# Fitting a nanobody to a ferredoxin domain oxidoreductase

A tyrosine marks this site, lying between a leucine patch and an acidic stretch of aspartate and glutamate. The target is a ferredoxin domain oxidoreductase from Sphingomonadaceae, and the binder is a nanobody.

Target sequence: MVSIESEVAIITADLEVVLGGTDHNLSWSSAHSLVAVMLQADLTPPFSCLVGKCGACLCTLVEGQVSMDHNEVLDDGDIAEGYVLGCQAKPLTPNVKITFD

Starting nanobody: QVQLVESGGGLVQAEGSLRLSCLVSGDVSSIFAMGWYRQAPGKQREFVARIQKSGNIDYADSVRGRFTISKDNSKKTLYLQMGSLQPEDTAVYYCRLLAYGLYWGQGTQVTVSS

In silico complex, binder last:
């Protein structure tokens, strides 16, 4: 198999996500937001606007790193505290843990 | 429906003090952060002070040592004690709440005369 020399990096992470007190383990491609991958797994993550403006998808990053495509809600201090907009989040590291609790 | 109501603004002489209050009303199940921002005429809204759920407190460099943020959970009220006020502190001050949504108050005017 020819490895892709990365002009576009697709990251697939092992995701542990806590929702409603339950741990879920999912495979999370950077092609999809956190909310999208959770919906595909028949989970019920919180969301509303899906464009990074409202904050309904707010969650906390426990392990790993993520990017956010758009963010009109969180300031630098919120990001430093580990807060993430789940509808905008994409994985940057191979292991990510997130809690909605 | 969450509402934030600021009070305590006004006109004050340079080197004076003011205490701003922000009353949180409505059903708020979880608060991630509370804070103060300000907007001077012709400028972008800028960060002033923040208390995180963890208890971490941050200040903008321009106010550190002069302003103190605090909260009283029993009164559902956030405070900003502003001391050693200078004309450059003149702005509308906004209360900010992060709680599964971002909420802003209407603002309270602070005017510092020289």
């Amino acid at each position: 198999m020819v490895s892709i020399e990365s002009e576009v990096a697709i990251i697939t992470a092992d995701l542990e996500v806590v929702l409603g007190g339950t741990d879920h383990n999912l495979s999370w491609s950077s092609a999809h937001s956190l909310v999208a991958v959770m919906l595909q797994a028949d989970l019920t993550p919180p969301f509303s606007c899906l464009v990074g403006k409202c904050g309904a998808c707010l969650c906390t990053l426990v392990e790993g790193q993520v990017s956010m495509d758009h963010n009109e809600v969180l300031d630098d201090g919120d990001i430093a505290e580990g807060y993430v907009l789940g509808c905008q989040a994409k994985p940057l590291t191979p292991n990510v843990k997130i809690t909605f609790d | 429906q969450v509402q934030l109501v600021e009070s305590g603004g006004g006109l004050v002489q340079a080197e004076g003090s003011l205490r701003l209050s922000c009353l949180v009303s409505g059903d708020v199940s979880s608060i991630f952060a509370m804070g103060w921002y300000r907007q001077a005429p012709g400028k972008q809204r800028e960060f002033v002070a923040r208390i995180q759920k963890s208890g971490n407190i941050d200040y903008a460099d321009s106010v550190r040592g002069r302003f103190t943020i605090s909260k009283d959970n029993s009164k559902k009220t956030l405070y900003l004690q502003m001391g050693s006020l200078q004309p450059e502190d003149t702005a509308v001050y906004y209360c900010r709440l992060l709680a599964y949504g971002l909420y802003w108050g209407q603002g309270t005017q602070v005017t510092v005369s020289s």

All structures and binding outcomes here are computed predictions, and none comes from an assay. Numbering is sequential along each chain, not by an antibody scheme. Each step mutates the parent, the best design so far, and is compared with it.

## p.Arg96Asn/p.Leu98Ile

Will the target be bound less tightly after p.Arg96Asn/p.Leu98Ile? Yes, far less tightly, by prediction, and the parent stays.

In CDR3, Arg96 forms salt bridges with target Asp75 and Asp78 and hydrogen-bonds to the backbone of target Val73. Binder Leu98 rests against target Leu58, Leu74, Asp78 and Tyr83. The variant cannot be placed reliably; lost charge, altered branching or both could be responsible.

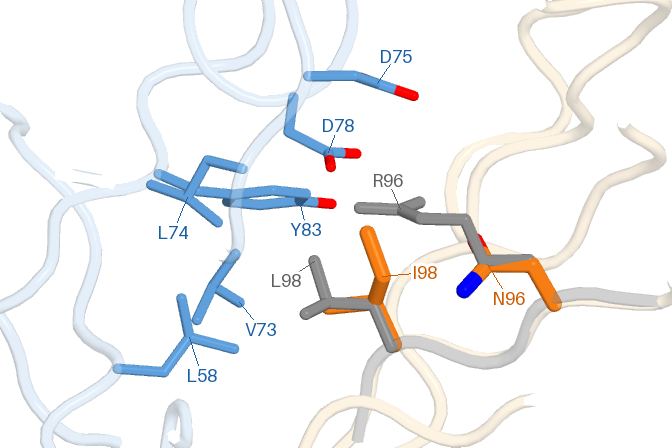
The p.Arg96Asn/p.Leu98Ile variant laid onto the parent's pose, with old side chains gray, new ones orange, and target residues including Leu58, Asp75 and Asp78 blue. In every panel, a dashed line is a polar contact in that particular model; some don't hold up in repeat predictions, and the text doesn't count them.

## p.Gln52Arg

Is p.Gln52Arg affinity-enhancing, affinity-reducing or affinity-neutral? It is predicted to be strongly affinity-reducing and is dropped.

Gln52 in CDR2 hydrogen-bonds to the backbone of target Gly77 and lies against target Glu81. Arginine keeps both contacts and adds salt bridges to target Asp78 and Glu81, while binder Ser54 loses its bond to that glutamate. These contacts do not explain so large a decline.

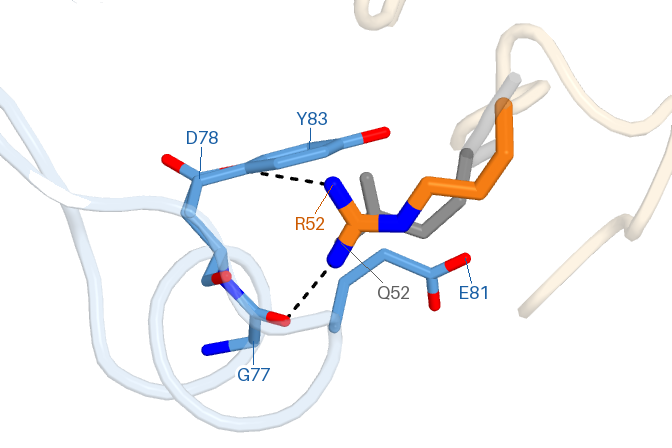
The p.Gln52Arg mutation with target Gly77, Asp78, Glu81 and Tyr83.

## p.Ser54Val/p.Arg96His

Suppose someone swaps in p.Ser54Val/p.Arg96His. Is that an upgrade for binding? No, it is a large predicted downgrade, so the parent stands.

No dependable complex emerges. Valine cannot supply the hydrogen bond from CDR2 Ser54 to target Glu81, and a short, mostly neutral histidine is unlikely to replace binder Arg96 against the target's aspartates. This step does not separate the two effects.

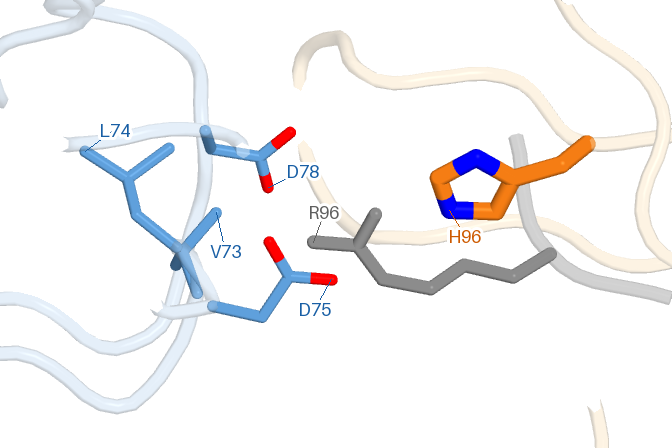
The p.Arg96His mutation with target Val73, Leu74, Asp75 and Asp78.

## p.Leu102Glu

Does the nanobody hold less tightly after p.Leu102Glu? Yes, modelled binding is weaker, and leucine stays.

Leu102 in CDR3 leans on target Val73. Glutamate keeps that contact and adds a bond between its backbone and that of target Cys54, while binder Lys53 gains a backbone bond to target Tyr83. However, binder Arg96 loses its bridge to target Asp75, and binder Leu98 leaves target Asp78. Negative charge may be unwelcome near this acidic surface.

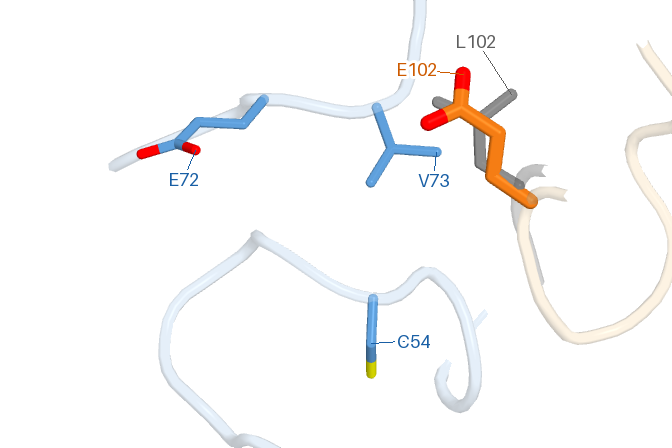
The p.Leu102Glu mutation with target Cys54, Glu72 and Val73.

## p.Arg50Lys/p.Gln52His

Does p.Arg50Lys/p.Gln52His enhance affinity, reduce it or leave it alone? It enhances predicted affinity, and this variant becomes the parent.

In CDR2, Arg50 bridges to target Asp75 and touches target Gly77, whereas lysine bridges to both target Asp75 and Asp78. Binder His52 gives up glutamine's bond to target Gly77, stays against target Glu81, and adds packing and a hydrogen bond to target Tyr83.

Elsewhere, binder Phe32 gains contact with target Cys59, while binder Arg96 and Leu98 let go of target Asp75 and Asp78, respectively. Better charge pairing and a compact ring beside the tyrosine may outweigh those losses, but neither mutation can be credited alone.

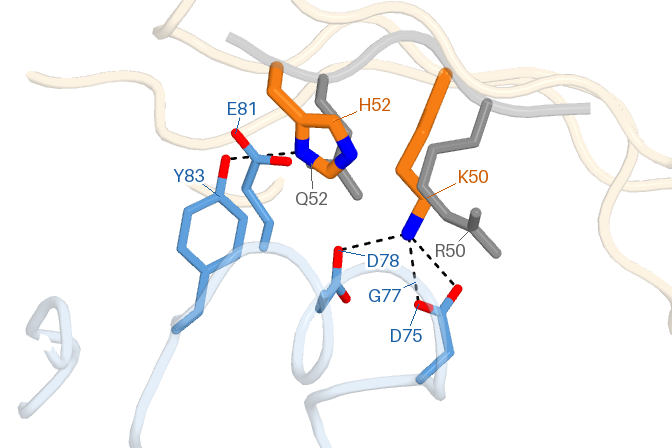
The p.Arg50Lys/p.Gln52His mutations with target Asp75, Asp78, Glu81 and Tyr83.

## p.His52Asp/p.Gly101Trp

Would swapping in p.His52Asp/p.Gly101Trp upgrade binding? No, the prediction is a steep downgrade, and both are discarded.

The variant has no trustworthy pose, so any cause is inferred. Aspartate would put negative charge where binder His52 meets target Glu81 and Tyr83. Tryptophan might crowd the spot where CDR3 Gly101 grazes target Cys54, Gly55, Ala56 and Leu58.

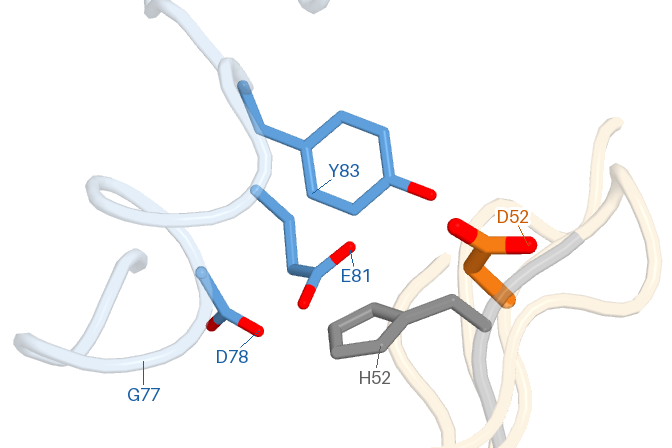
The p.His52Asp mutation with target Asp78, Glu81 and Tyr83.

## p.Lys53Arg

Will the target be held less tightly after p.Lys53Arg? No, about equally tightly in the prediction, so lysine remains.

Lys53 in CDR2 only brushes target Thr60, Tyr83 and Asp101. Arginine keeps the charge and hydrogen-bonds to that threonine, a contact that seems to add little.

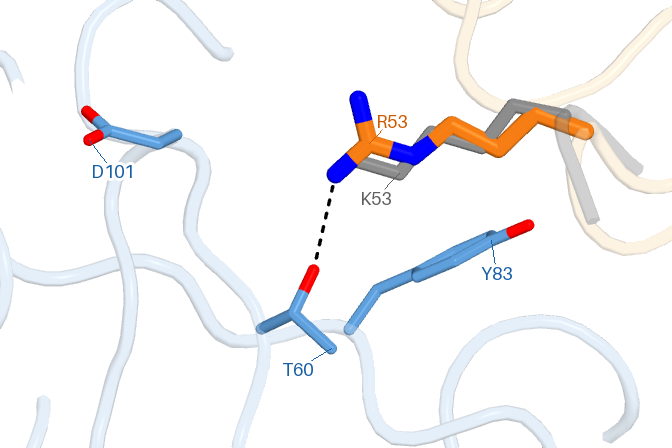
The p.Lys53Arg mutation with target Thr60, Tyr83 and Asp101.

## p.Ser54Arg

How should p.Ser54Arg be classed: enhancing, reducing or neutral? It is computed to be affinity-neutral and is not kept.

The hydrogen bond from binder Ser54 to target Glu81 becomes a salt bridge. The cost of desolvating and ordering a long side chain may cancel the added attraction.

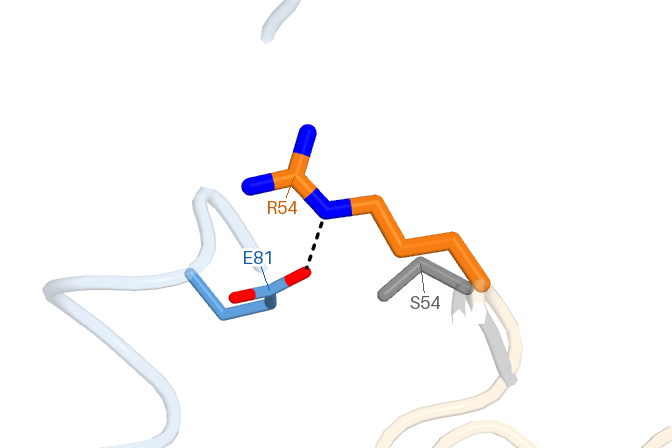
The p.Ser54Arg mutation with target Glu81.

## p.Phe32Leu/p.His52Trp

Suppose p.Phe32Leu/p.His52Trp goes in. Is binding upgraded? No, it is a modelled downgrade, and the parent is retained.

Phe32 in CDR1 sits against target Leu58, Cys59 and Tyr83, with a backbone bond to the tyrosine; leucine keeps all but the cysteine contact. Binder Trp52 spreads onto target Gly77 and Asp78, hydrogen-bonding to the aspartate instead of target Tyr83. Binder Tyr100 also loses its bond to the backbone of target Phe100. Either mutation could carry the cost.

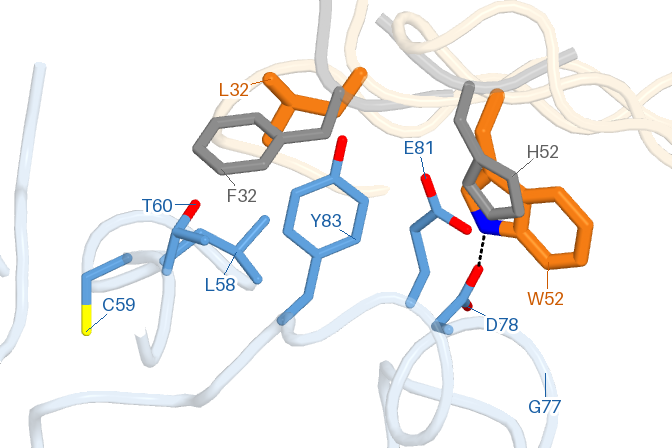
The p.Phe32Leu/p.His52Trp mutations with target Leu58, Cys59, Asp78, Glu81 and Tyr83.

## p.Phe32Gly/p.Leu102Tyr

Is binding looser after p.Phe32Gly/p.Leu102Tyr? Yes, it is predicted to be much looser, and neither mutation is kept.

No convincing bound arrangement is found. Glycine removes the binder ring that covers target Leu58, Cys59 and Tyr83, while tyrosine brings extra bulk beside target Val73. The missing ring is a plausible cause, though it is not tested alone.

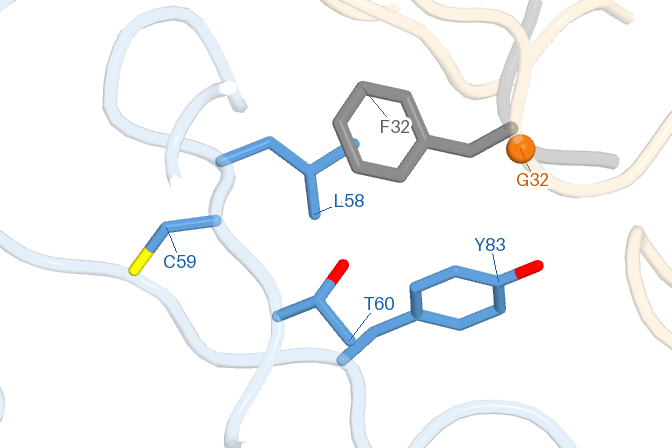
The p.Phe32Gly mutation with target Leu58, Cys59, Thr60 and Tyr83.

## p.Tyr100Arg

Is p.Tyr100Arg enhancing, reducing or neutral for affinity? It is predicted to be affinity-enhancing and is carried into the new parent.

Tyr100 in CDR3 lies on target Ala56 and Leu58 and hydrogen-bonds to the backbone of target Phe100. Arginine keeps that bond, adds one to the backbone of target Leu58, and runs along target Pro46 and Ala56. Binder Leu98 also regains target Asp78. Arginine's reach and multiple donors probably suit these backbone carbonyls, with no salt bridge involved.

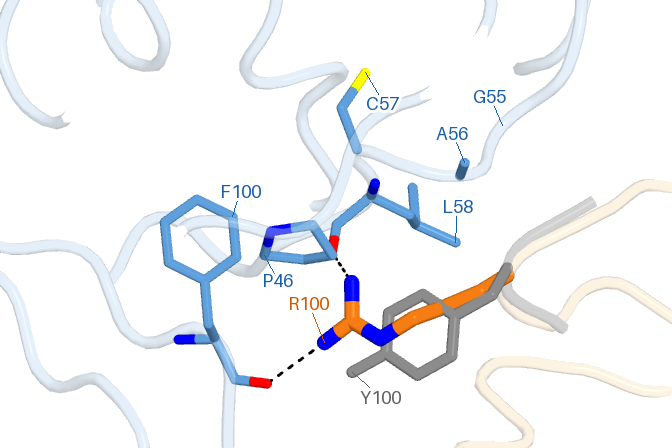
The p.Tyr100Arg mutation with target Pro46, Ala56, Leu58 and Phe100.

## p.Phe32Tyr

Would p.Phe32Tyr be an upgrade for binding? No, more of a wash in the prediction, so phenylalanine stays.

Tyrosine preserves the contacts of binder Phe32 and adds a hydrogen bond to the backbone of target Leu58. Binder Lys53, which in this parent bonds to target Thr60, switches to the backbone of target Asp101. The shared aromatic ring appears to do the useful work.

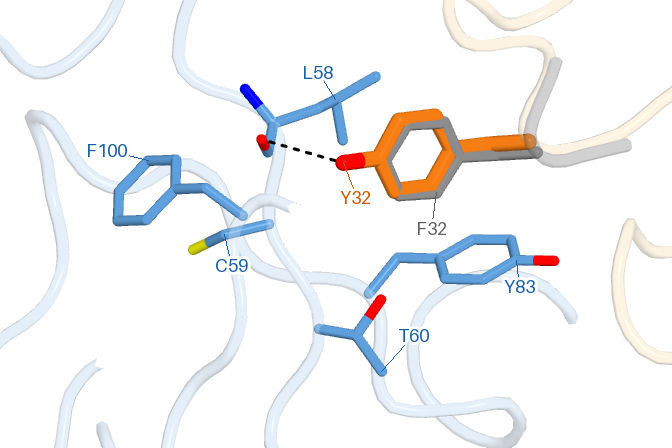
The p.Phe32Tyr mutation with target Leu58, Cys59, Thr60 and Tyr83.

## p.Arg100Phe

Will the target be bound less tightly after p.Arg100Phe? Yes, less tightly as modelled, and arginine is retained.

Phenylalanine merely rests on target Leu58. Gone are arginine's bonds to the target backbone at Leu58 and Phe100 and its packing against target Pro46 and Ala56; binder Lys53 also loses target Thr60. This supports the inference that binder position 100 benefits from side-chain donors.

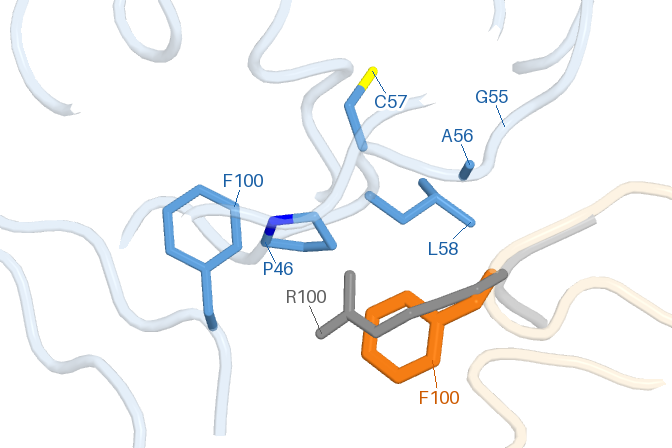
The p.Arg100Phe mutation with target Pro46, Ala56, Leu58 and Phe100.

## p.Arg96Glu/p.Gly101Ala

Which category fits p.Arg96Glu/p.Gly101Ala: enhancing, reducing or neutral? It is sharply affinity-reducing by prediction, and the parent stands.

In this parent, binder Arg96 again bridges both target Asp75 and Asp78, so glutamate would face like charges. Alanine adds a methyl where binder Gly101 skims target Cys54, Gly55 and Ala56. Repulsion is a reasonable guess, but the mutations come together and the variant's placement is uncertain.

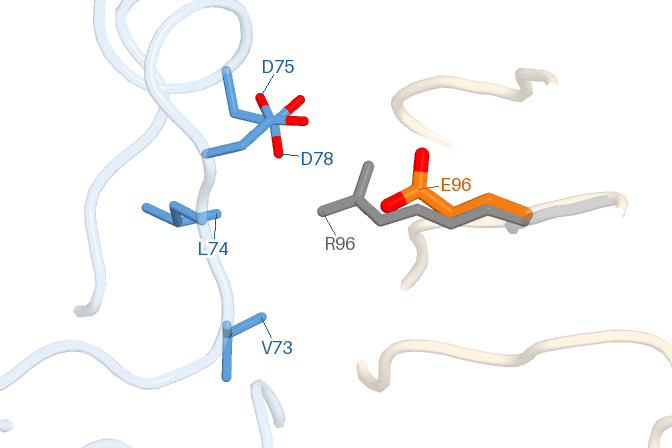
The p.Arg96Glu mutation laid onto the parent's pose, with target Val73, Asp75 and Asp78.

## p.Ser54Gly

Suppose someone swaps in p.Ser54Gly. Is that an upgrade? No, predicted binding is much the same, and serine stays.

Glycine gives up the hydrogen bond to target Glu81 and makes no lasting contact. Since serine, arginine and glycine fare alike, binder position 54 probably contributes little.

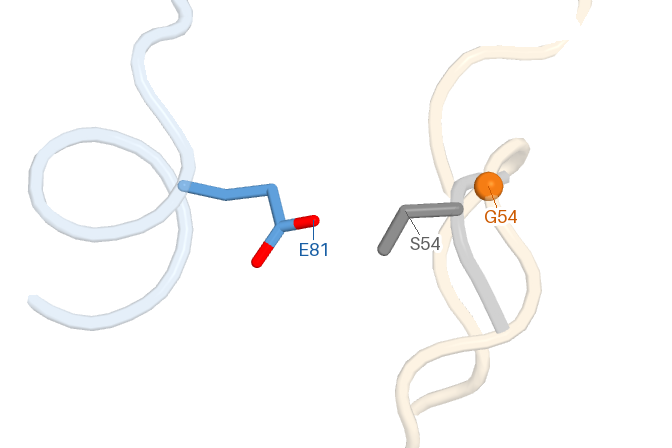
The p.Ser54Gly mutation with target Glu81.

## p.Met34Glu

Does p.Met34Glu loosen the hold on the target? No, binding is expected to be about equally tight, and the parent is unchanged.

Neither methionine nor glutamate at this CDR1 position makes a persistent target contact, which may be why the added negative charge is tolerated.

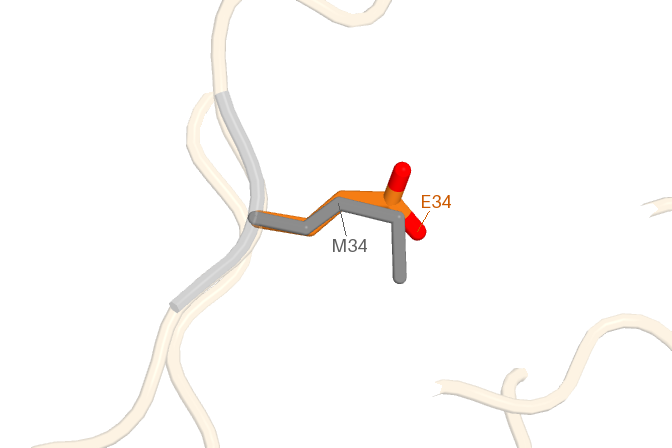
The p.Met34Glu mutation, with no target residue near enough to draw.

## p.Ala99Thr

Does p.Ala99Thr raise affinity, lower it or neither? Neither: it is affinity-neutral as computed, and alanine remains.

Both residues at this CDR3 position only graze target Gly55 and Leu58. Binder Asn56 gains packing against target Glu81 while binder Leu98 loses target Asp78, shifts with no evident net effect.

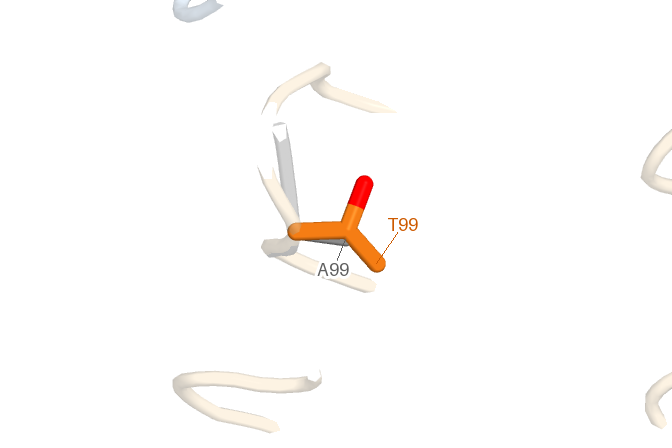
The p.Ala99Thr mutation, with no target residue close enough to show.

## p.Asn56Phe/p.Arg100His

Would introducing p.Asn56Phe/p.Arg100His upgrade binding? No, it is a predicted downgrade, and the pair is dropped.

Asn56 in CDR2 hydrogen-bonds to target Glu81, which phenylalanine scarcely reaches. Binder His100 bonds to the target backbone at Ala56 and Leu58 but lacks arginine's contacts with target Pro46 and Phe100. New backbone bonds from binder Gly101 and Leu102 to target Gly55 and Cys54 apparently do not compensate. Either mutation may be responsible.

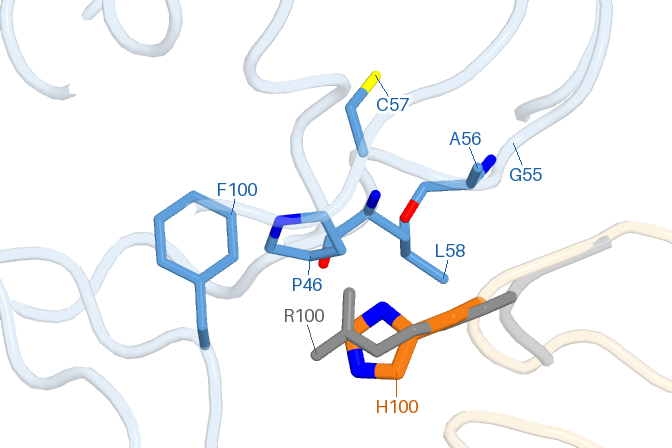
The p.Arg100His mutation with target Pro46, Ala56, Leu58 and Phe100.

## What this target wants from a binder

The best design carries p.Arg50Lys/p.Gln52His/p.Tyr100Arg. It is predicted to bind far better than the starting nanobody, and its interface is modelled with confidence.

Final sequence: QVQLVESGGGLVQAEGSLRLSCLVSGDVSSIFAMGWYRQAPGKQREFVAKIHKSGNIDYADSVRGRFTISKDNSKKTLYLQMGSLQPEDTAVYYCRLLARGLYWGQGTQVTVSS

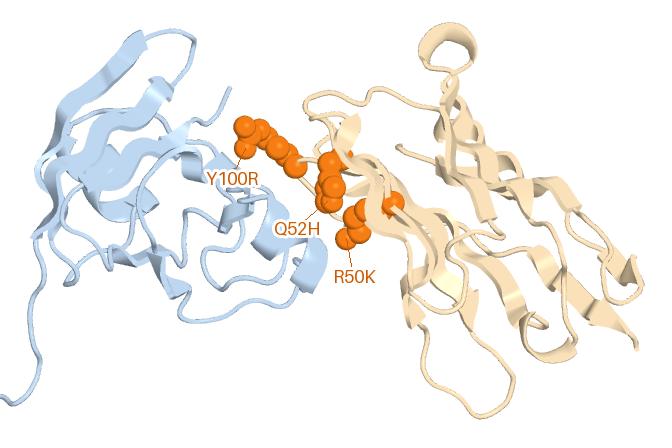
The whole final complex, with the target pale blue, the binder pale orange and side chains that differ from the start as orange spheres.

The predictions favor positive charge from binder Lys50 and Arg96 against target Asp75 and Asp78, with framework Tyr37 also bonding to the former. Over target Leu58 and Tyr83, they favor an aromatic ring at binder position 32, alongside binder Leu98. The compact, polar His52, which arrives together with Lys50, fits beside target Glu81 and Tyr83. At binder position 100 they favor arginine, a long donor that reaches the target's backbone and the only gain traced to a single mutation.

Binder positions 34, 53, 54 and 99 tolerate the single mutations tried without benefit. The predictions disfavor arginine at binder position 52, glutamate at 102 and phenylalanine at 100. Every variant lacking Arg96 or the ring at position 32 also falls behind, though each carries a second mutation. An extra salt bridge or hydrogen bond does not by itself ensure better predicted binding.